# Nanobody substitutions against an Erwiniaceae DUF943 protein

The target was a DUF943 domain-containing protein from Erwiniaceae.

Target sequence: MKKLPCLILIFTLLSVGHPFFYPTKLIGVHQPSDNVIVLIVDHFPWTKKGKISWWENNRSKIFNRLKFDKEKYFIFIYNTHYKKDSGTDQDSDLLCFEDMATEQNCISKENRPLIVWHYPDGHTEYETESLLRRFY

Starting nanobody: EVQLVESGGGLVQAGGSLRLSCAASGFTVSSSSMGWYRQAPGKQRVVVASILYNGKTVYPDSVKGRFTISRDNAKNTVYLQMNSLKPEDTAVYYCAKYSLDGFSLTRHWGQGTQVTVSS

Structure prediction before any mutation:
């Protein structure tokens, strides 16, 4: 039956997940302090495992270009795009990056799918839920 | 706990110079990226100088060559030297940094200092 192979193929594509069709794109890397790193991404994985796996698979490349406190650091990953600070109350909570020389240097903090906390004893913790969901 | 206090603003004639200071407490200025921003009446707050934690400086084209950001780690203070001032530089100038609260990065602003450049 020709339809059964098509259904198996569609089911297999769904099983391997979103990253296979829409690879995560690293848009920007910012370091507001010696132990805080902020990543701007597009098409970030939806699952807890996918989020952590992406970070673990990519962290070495990102770290090779940075000078940071390797014993204690924080990684914030935002799935968003850059926009301009309008100066209104609605924009009072934007995260804006001083290492950009353009007006379009801010992001909304709403879509933050991953935080990584790394401690001096080598312990790593992950937060995979957004702040908004945590308080509702 | 984090405080930023701007000073050094005032009235100056076009072509003149001013040096703004941002005295910081509750953190070490050398461990953080810091910025100077300005807001003219009816306009958006925009960055005019940044000094990154690693000492690199960033300027928009509108002030490049005229403004210089620096820091004095011993005084825990960030400066903005403004030269060749123009009437369009008239604004309230703010110092800012980002702070971590465990789940979010927040921006801390000083109260601002007025700079007025007369023609």
């Amino acid at each position: 039956m020709k339809k059964l192979p098509c259904l198996i193929l569609i089911f297999t594509l769904l099983s391997v997940g979103h990253p296979f069709f829409y690879p995560t794109k690293l848009i920007g890397v910012h370091q507001p302090s010696d132990n805080v790193i902020v990543l701007i991404v597009d098409h970030f994985p939806w699952t807890k495992k996918g989020k952590i796996s992406w970070w673990e698979n990519n962290r070495s490349k990102i770290f090779n270009r940075l000078k940071f406190d390797k014993e204690k650091y924080f990684i914030f990953i935002y799935n968003t795009h850059y926009k301009k600070d309008s100066g209104t109350d609605q924009d009072s909570d934007l995260l804006c990056f001083e290492d950009m020389a353009t007006e379009q240097n801010c992001i909304s903090k709403e879509n933050r799918p991953l935080i990584v906390w790394h401690y001096p004893d080598g312990h790593t913790e992950y937060e995979t839920e957004s702040l908004l969901r945590r308080f509702y | 706990e984090v405080q930023l206090v701007e000073s050094g603003g005032g009235l100056v004639q076009a072509g003149g110079s001013l040096r703004l200071s941002c005295a910081a407490s509750g953190f070490t200025v050398s461990s953080s990226s810091m910025g100077w921003y300005r807001q003219a009446p009816g306009k958006q707050r925009v960055v005019v100088a940044s000094i990154l934690y690693n000492g690199k400086t960033v300027y928009p084209d509108s002030v490049k060559g005229r403004f210089t950001i620096s820091r004095d780690n011993a005084k825990n203070t960030v400066y903005l030297q403004m030269n060749s001032l123009k009437p369009e530089d008239t604004a309230v100038y703010y110092c800012a940094k980002y702070s971590l609260d465990g789940f979010s990065l927040t921006r801390h602003w000083g109260q601002g200092t007025q700079v007025t450049v007369s023609s």

All structures and binding changes here were predicted by a model, not measured.

## Candidate 1: S to T at 33, V to A at 58, S to D at 104, L to F at 105

In the starting template, binder S33 hydrogen-bonded to target P32, V58 rested against target D99 and A101, and S104 grazed the surface. Binder L105 contacted target V36 and L95, with a backbone hydrogen bond to target K109.

The modelled interface deteriorated. No reliable binding geometry emerged, and no single substitution could be blamed.

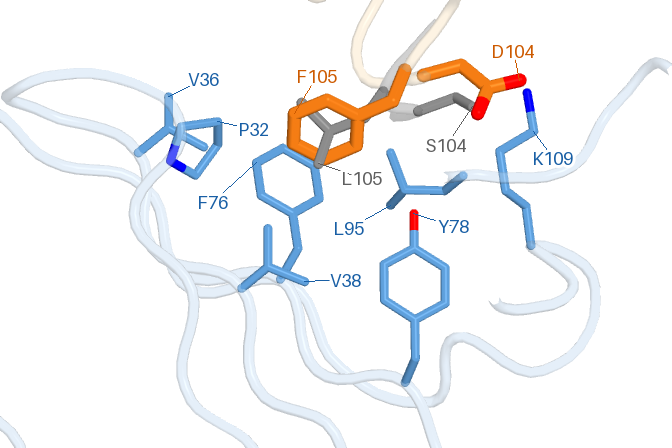
L to F at 105 and S to D at 104 near target F76, L95 and K109, with old side chains gray, new ones orange and target residues blue. Each close-up shows one of several predicted models, with close polar atoms joined by dashes; a bond that most other predictions lack is treated as absent in the text.

## Candidate 2: L to R at position 105

This substitution changed only the CDR3 leucine lying against target V36 and L95. It underperformed in silico, and the model could not place the nanobody with confidence. A charged side chain probably suited this hydrophobic patch poorly.

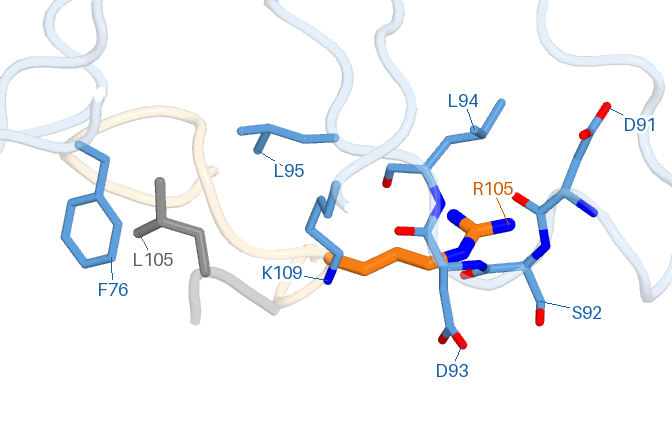
L to R at 105, overlaid on the template's pose, near target F76, L95 and K109.

## Candidate 3: S to R at 32, Y to K at 53, Y to T at 59, F to S at 103

Binder S32 and Y59 made only glancing contact. Binder Y53 lay against target Q31, S33 and D34, and F103 against target W117, E127 and R134.

The combination was predicted to destabilize the complex, and its docking was uncertain. Lost aromatic packing may have contributed.

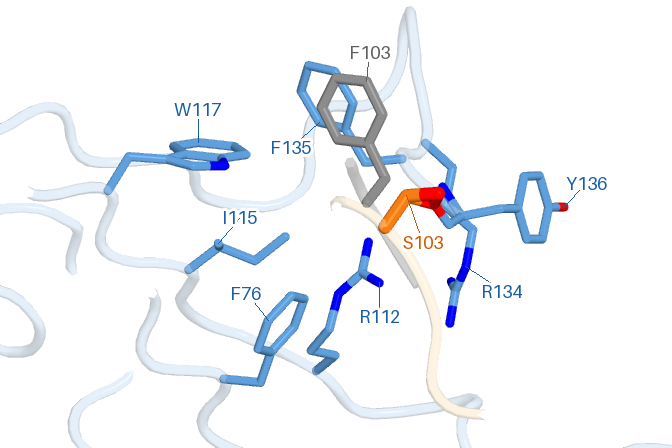
F to S at 103 near target R112, W117 and R134.

## Candidate 4: F to R at position 103

Besides touching target W117, E127 and R134, binder F103 hydrogen-bonded through its backbone to target R112. With arginine, the modelled interface improved, and this candidate became the template.

R103 kept the backbone bond and the packing against target W117 and E127, and added a salt bridge to E127. Pairing with that acid likely explained the gain.

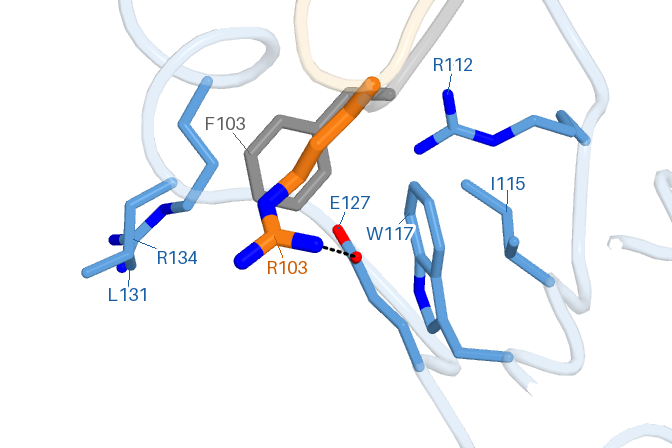
F to R at 103 near target W117, E127 and R134.

## Candidate 5: Y to F at position 53

In CDR2, Y53 covered target Q31, S33 and D34 and hydrogen-bonded to target Q31 and the K67 backbone. Removing its hydroxyl was predicted to stabilize the complex, and the substitution was carried forward.

F53 kept the packing without the hydrogen bonds, while binder R103 lost contact with target W117. The ring apparently sufficed, although these contacts did not explain the improvement.

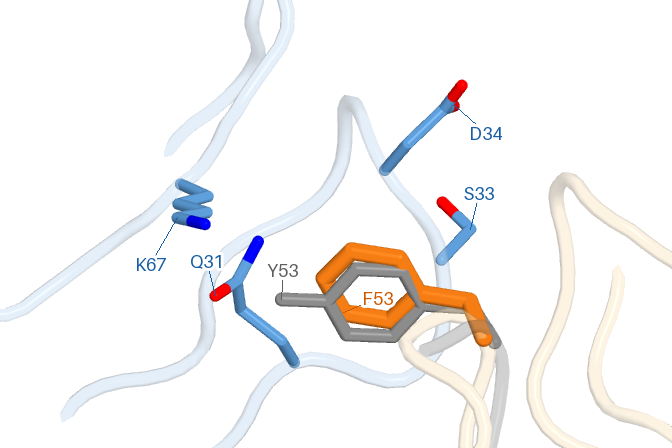
Y to F at 53 near target Q31, S33, D34 and K67.

## Candidate 6: S to T at position 33

Binder S33, in CDR1, sat against target P32 and hydrogen-bonded to the backbones of target Q31 and P32. Threonine underperformed the template in silico. It retained those interactions and also reached target E98, so the contacts offered no clear cause.

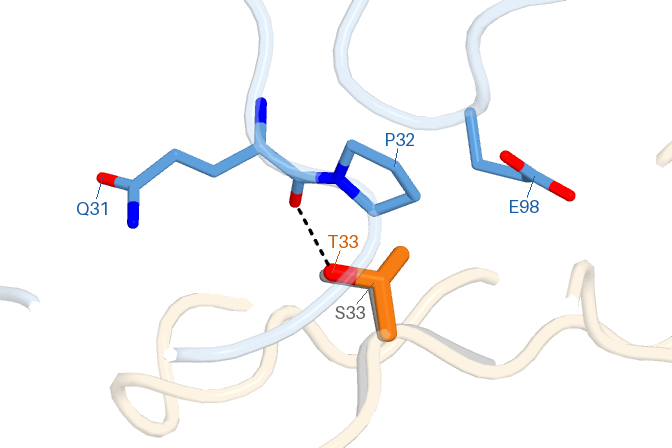
S to T at 33 near target Q31, P32 and E98.

## Candidate 7: S to R at position 32

Binder S32 only brushed target P32 and S33. With arginine there, the modelled interface deteriorated sharply.

R32 gained no substantial contact. Meanwhile, binder L100 lost its packing against target W117, and binder S104 its hydrogen bond to target K109. The added bulk may have disturbed how CDR3 was seated.

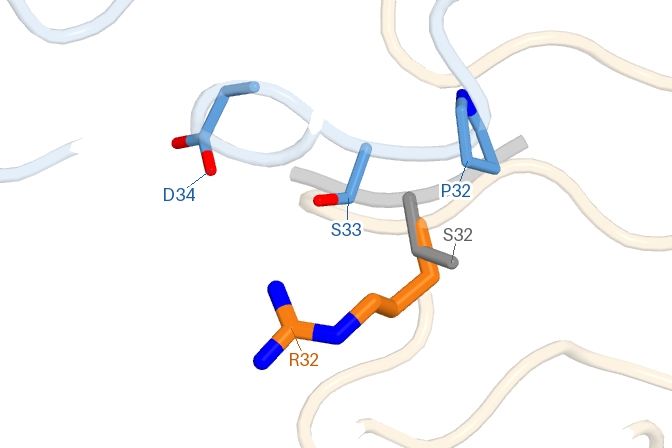
S to R at 32 near target P32, S33 and D34.

## Candidate 8: R to L at position 103

The template's R103 formed a salt bridge with target E127. Leucine was predicted to destabilize the complex severely.

L103 touched target I115, W117, E127 and R134, but the salt bridge disappeared, as did binder L100's contact with W117. Since arginine had also beaten phenylalanine, charge seemed more valuable here than hydrophobic coverage.

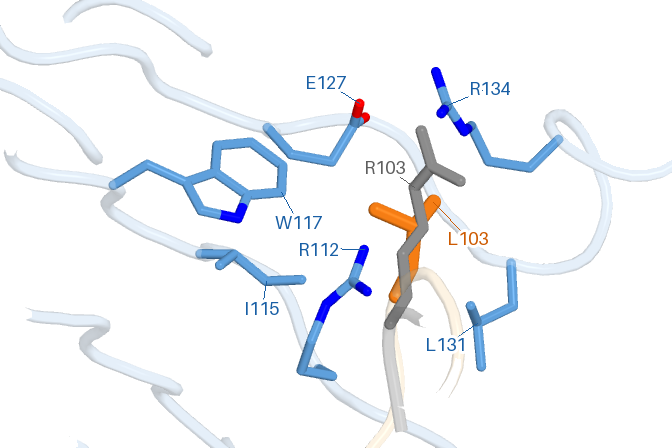
R to L at 103 near target I115, W117, E127 and R134.

## Candidate 9: Y to F at position 98

Binder Y98, in CDR3, contacted target L95, C96 and E98 and hydrogen-bonded to the C96 backbone. The candidate performed about the same in silico, so the template stayed.

F98 settled against target P32 and L95. Framework Q44 and V46 found new contacts, while binder S31 and R103 lost backbone hydrogen bonds. These changes may have cancelled out.

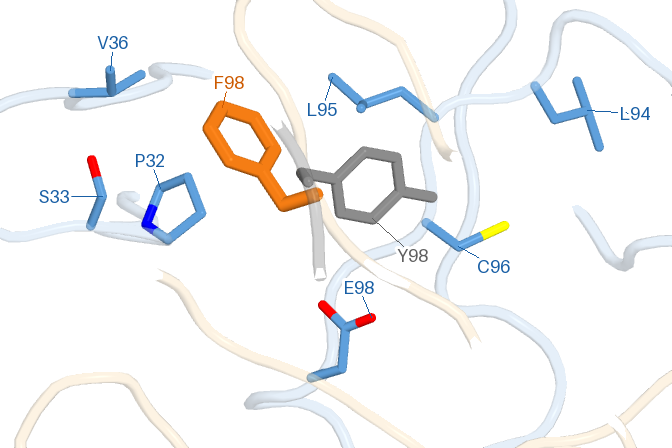
Y to F at 98 near target P32, L95 and C96.

## Candidate 10: S to T at 33, L to N at 52, L to I at 100, L to Q at 105

Binder S33 bonded to target Q31 and P32. Of the binder's leucines, L52 met target E98 and D99, L100 met target F74, F76 and W117, and L105 met target V36 and L95.

This candidate underperformed badly in silico and gave no dependable pose. Making leucine sites polar was a plausible cause, but the individual effects could not be separated.

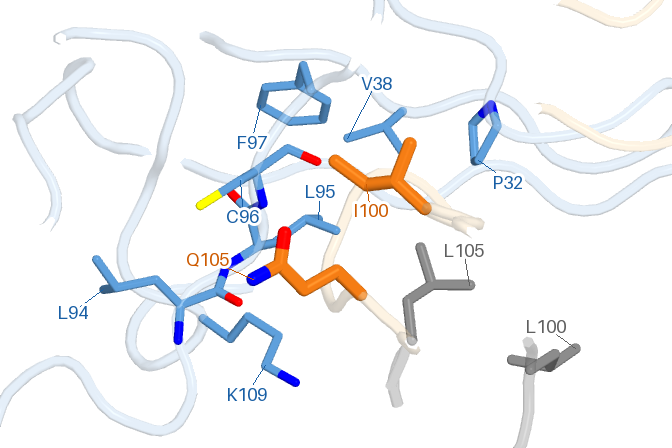
L to Q at 105 and L to I at 100, overlaid on the template's pose, near target V38, L95 and K109.

## Candidate 11: S to T at 33, F to Y at 53, Y to F at 98, T to Y at 106

Binder S33 and F53 engaged the target's Q31–D34 loop, Y98 touched target L95, C96 and E98, and T106 skimmed target K109. Together, the substitutions improved the modelled interface, and all four entered the template.

The pose shifted. Binder T33 reached target E98, Y53 hydrogen-bonded to target Q31, and F98 nestled against target P32, V36 and L95, while Y106 stayed peripheral. Framework Q39 and Q44 gained contacts along target K84–S86, although binder S31 and R103 lost backbone bonds.

T33, Y53 and F98 had shown no advantage in single comparisons, and Y106 was never tested alone. The benefit may therefore have depended on their combination in the shifted pose.

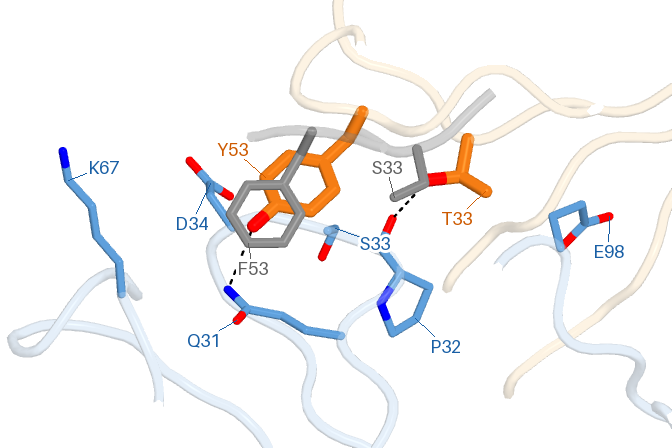
F to Y at 53 and S to T at 33 near target Q31, P32, D34 and E98.

## Candidate 12: L to F at position 105

Binder L105 now lay against target F76 and L95. Phenylalanine was predicted to destabilize the complex greatly.

The ring additionally reached target V36, V38 and Y78, but framework Q39 lost its hydrogen bond to target S86, and framework R45 its salt bridge to target D85. Fitting the larger side chain may have pulled the framework off that loop.

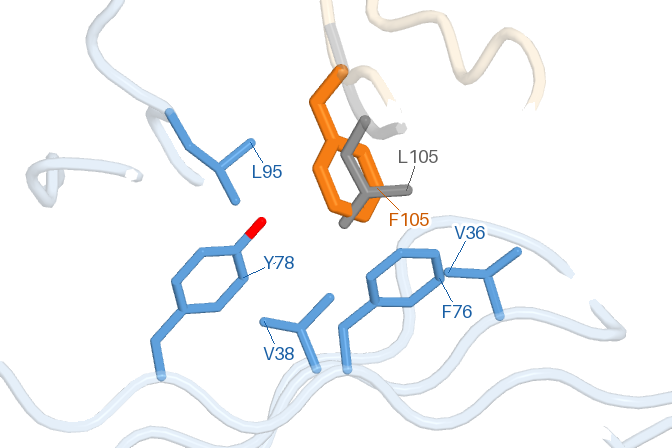
L to F at 105 near target V36, V38, F76, Y78 and L95.

## Candidate 13: Y to R at position 53

Binder Y53 spanned target Q31 through D34 and hydrogen-bonded to Q31. The modelled interface deteriorated markedly with arginine.

R53 gained a salt bridge to target D34 but no longer touched target P32. CDR1 hydrogen bonds rearranged, and binder Q39 lost its bond to target S86. This loop seemed to favor an aromatic face over a complementary charge.

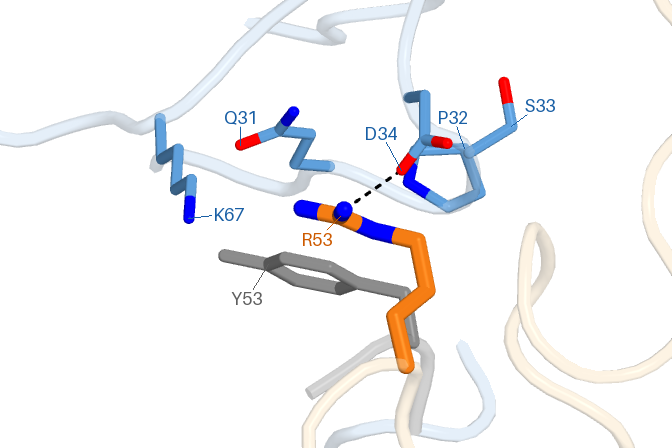
Y to R at 53, with the template overlaid on the new pose, near target Q31, P32 and D34.

## Candidate 14: Y to R at 53, F to H at 98, S to G at 104, L to A at 105

Binder Y53 covered target Q31–D34, F98 met target P32, V36 and L95, and L105 met target F76 and L95. Binder S104 had no consistent partner.

In silico, the candidate heavily underperformed, leaving its placement unresolved. R53 had already been costly alone, and reduced hydrophobic packing in CDR3 may have contributed.

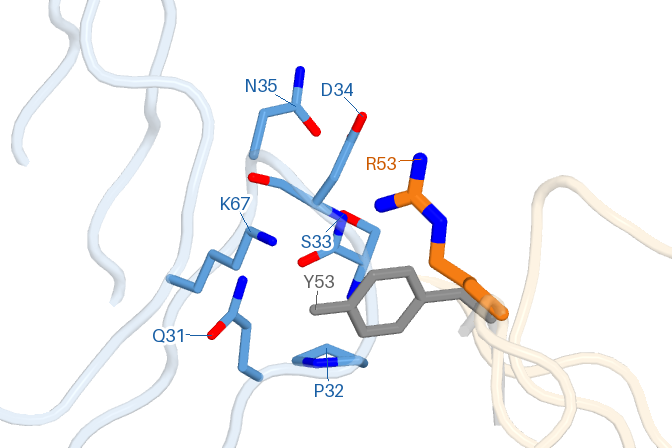
Y to R at 53, overlaid on the template's pose, near target Q31, P32 and D34.

## Candidate 15: L to K at 52, V to Y at 58, L to I at 105, R to H at 107

Binder L52 and V58 lined target E98, D99 and A101, and L105 touched target F76 and L95. Binder R107 contacted target C96 and formed a salt bridge with target E98. The set was predicted to destabilize the complex strongly.

Binder K52 left the acidic residues for target Q31's backbone, Y58 bonded to the backbones of target M100 and A101, and I105 kept leucine's contacts. Binder H107 bonded to target C96 but lacked the salt bridge, and framework contacts with target D85 and S86 were lost. The losses probably outweighed the gains, though no substitution was isolated.

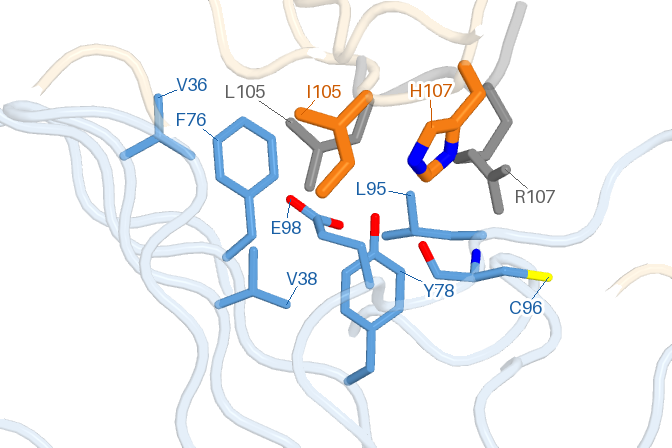
L to I at 105 and R to H at 107 near target F76, L95, C96 and E98.

## The final design and what the predictions favored

Candidate 11 was the best design and far outperformed the start in silico. It carried S to T at position 33, Y to F at 98, F to R at 103 and T to Y at 106, with position 53 back at tyrosine.

Final sequence: EVQLVESGGGLVQAGGSLRLSCAASGFTVSSSTMGWYRQAPGKQRVVVASILYNGKTVYPDSVKGRFTISRDNAKNTVYLQMNSLKPEDTAVYYCAKFSLDGRSLYRHWGQGTQVTVSS

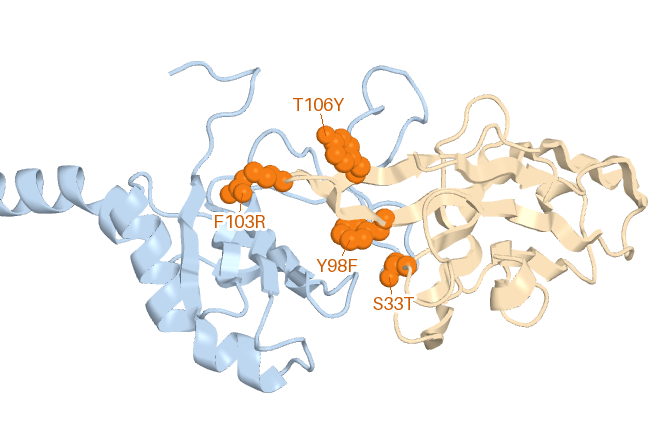
The final complex, with the target pale blue, the binder pale orange and side chains that differ from the start as orange spheres.

The predictions favored a hydrophobic CDR3 center, with binder F98, L100 and L105 covering target V36, F74, F76, L95 and W117. Around it, binder arginines paired with target acids: R103 with E125 and E127, R107 with E98, and framework R45 with D85. Binder L52 and V58 supplied packing along target E98–A101.

Single substitutions gave the clearest preferences in the binder: arginine at 103, an aromatic ring at 53, leucine at 105 and a small residue at 32. The predictions argued against arginine at 32, 53 or 105, hydrophobic residues at 103, and phenylalanine at 105, where extra local packing came with lost framework contacts.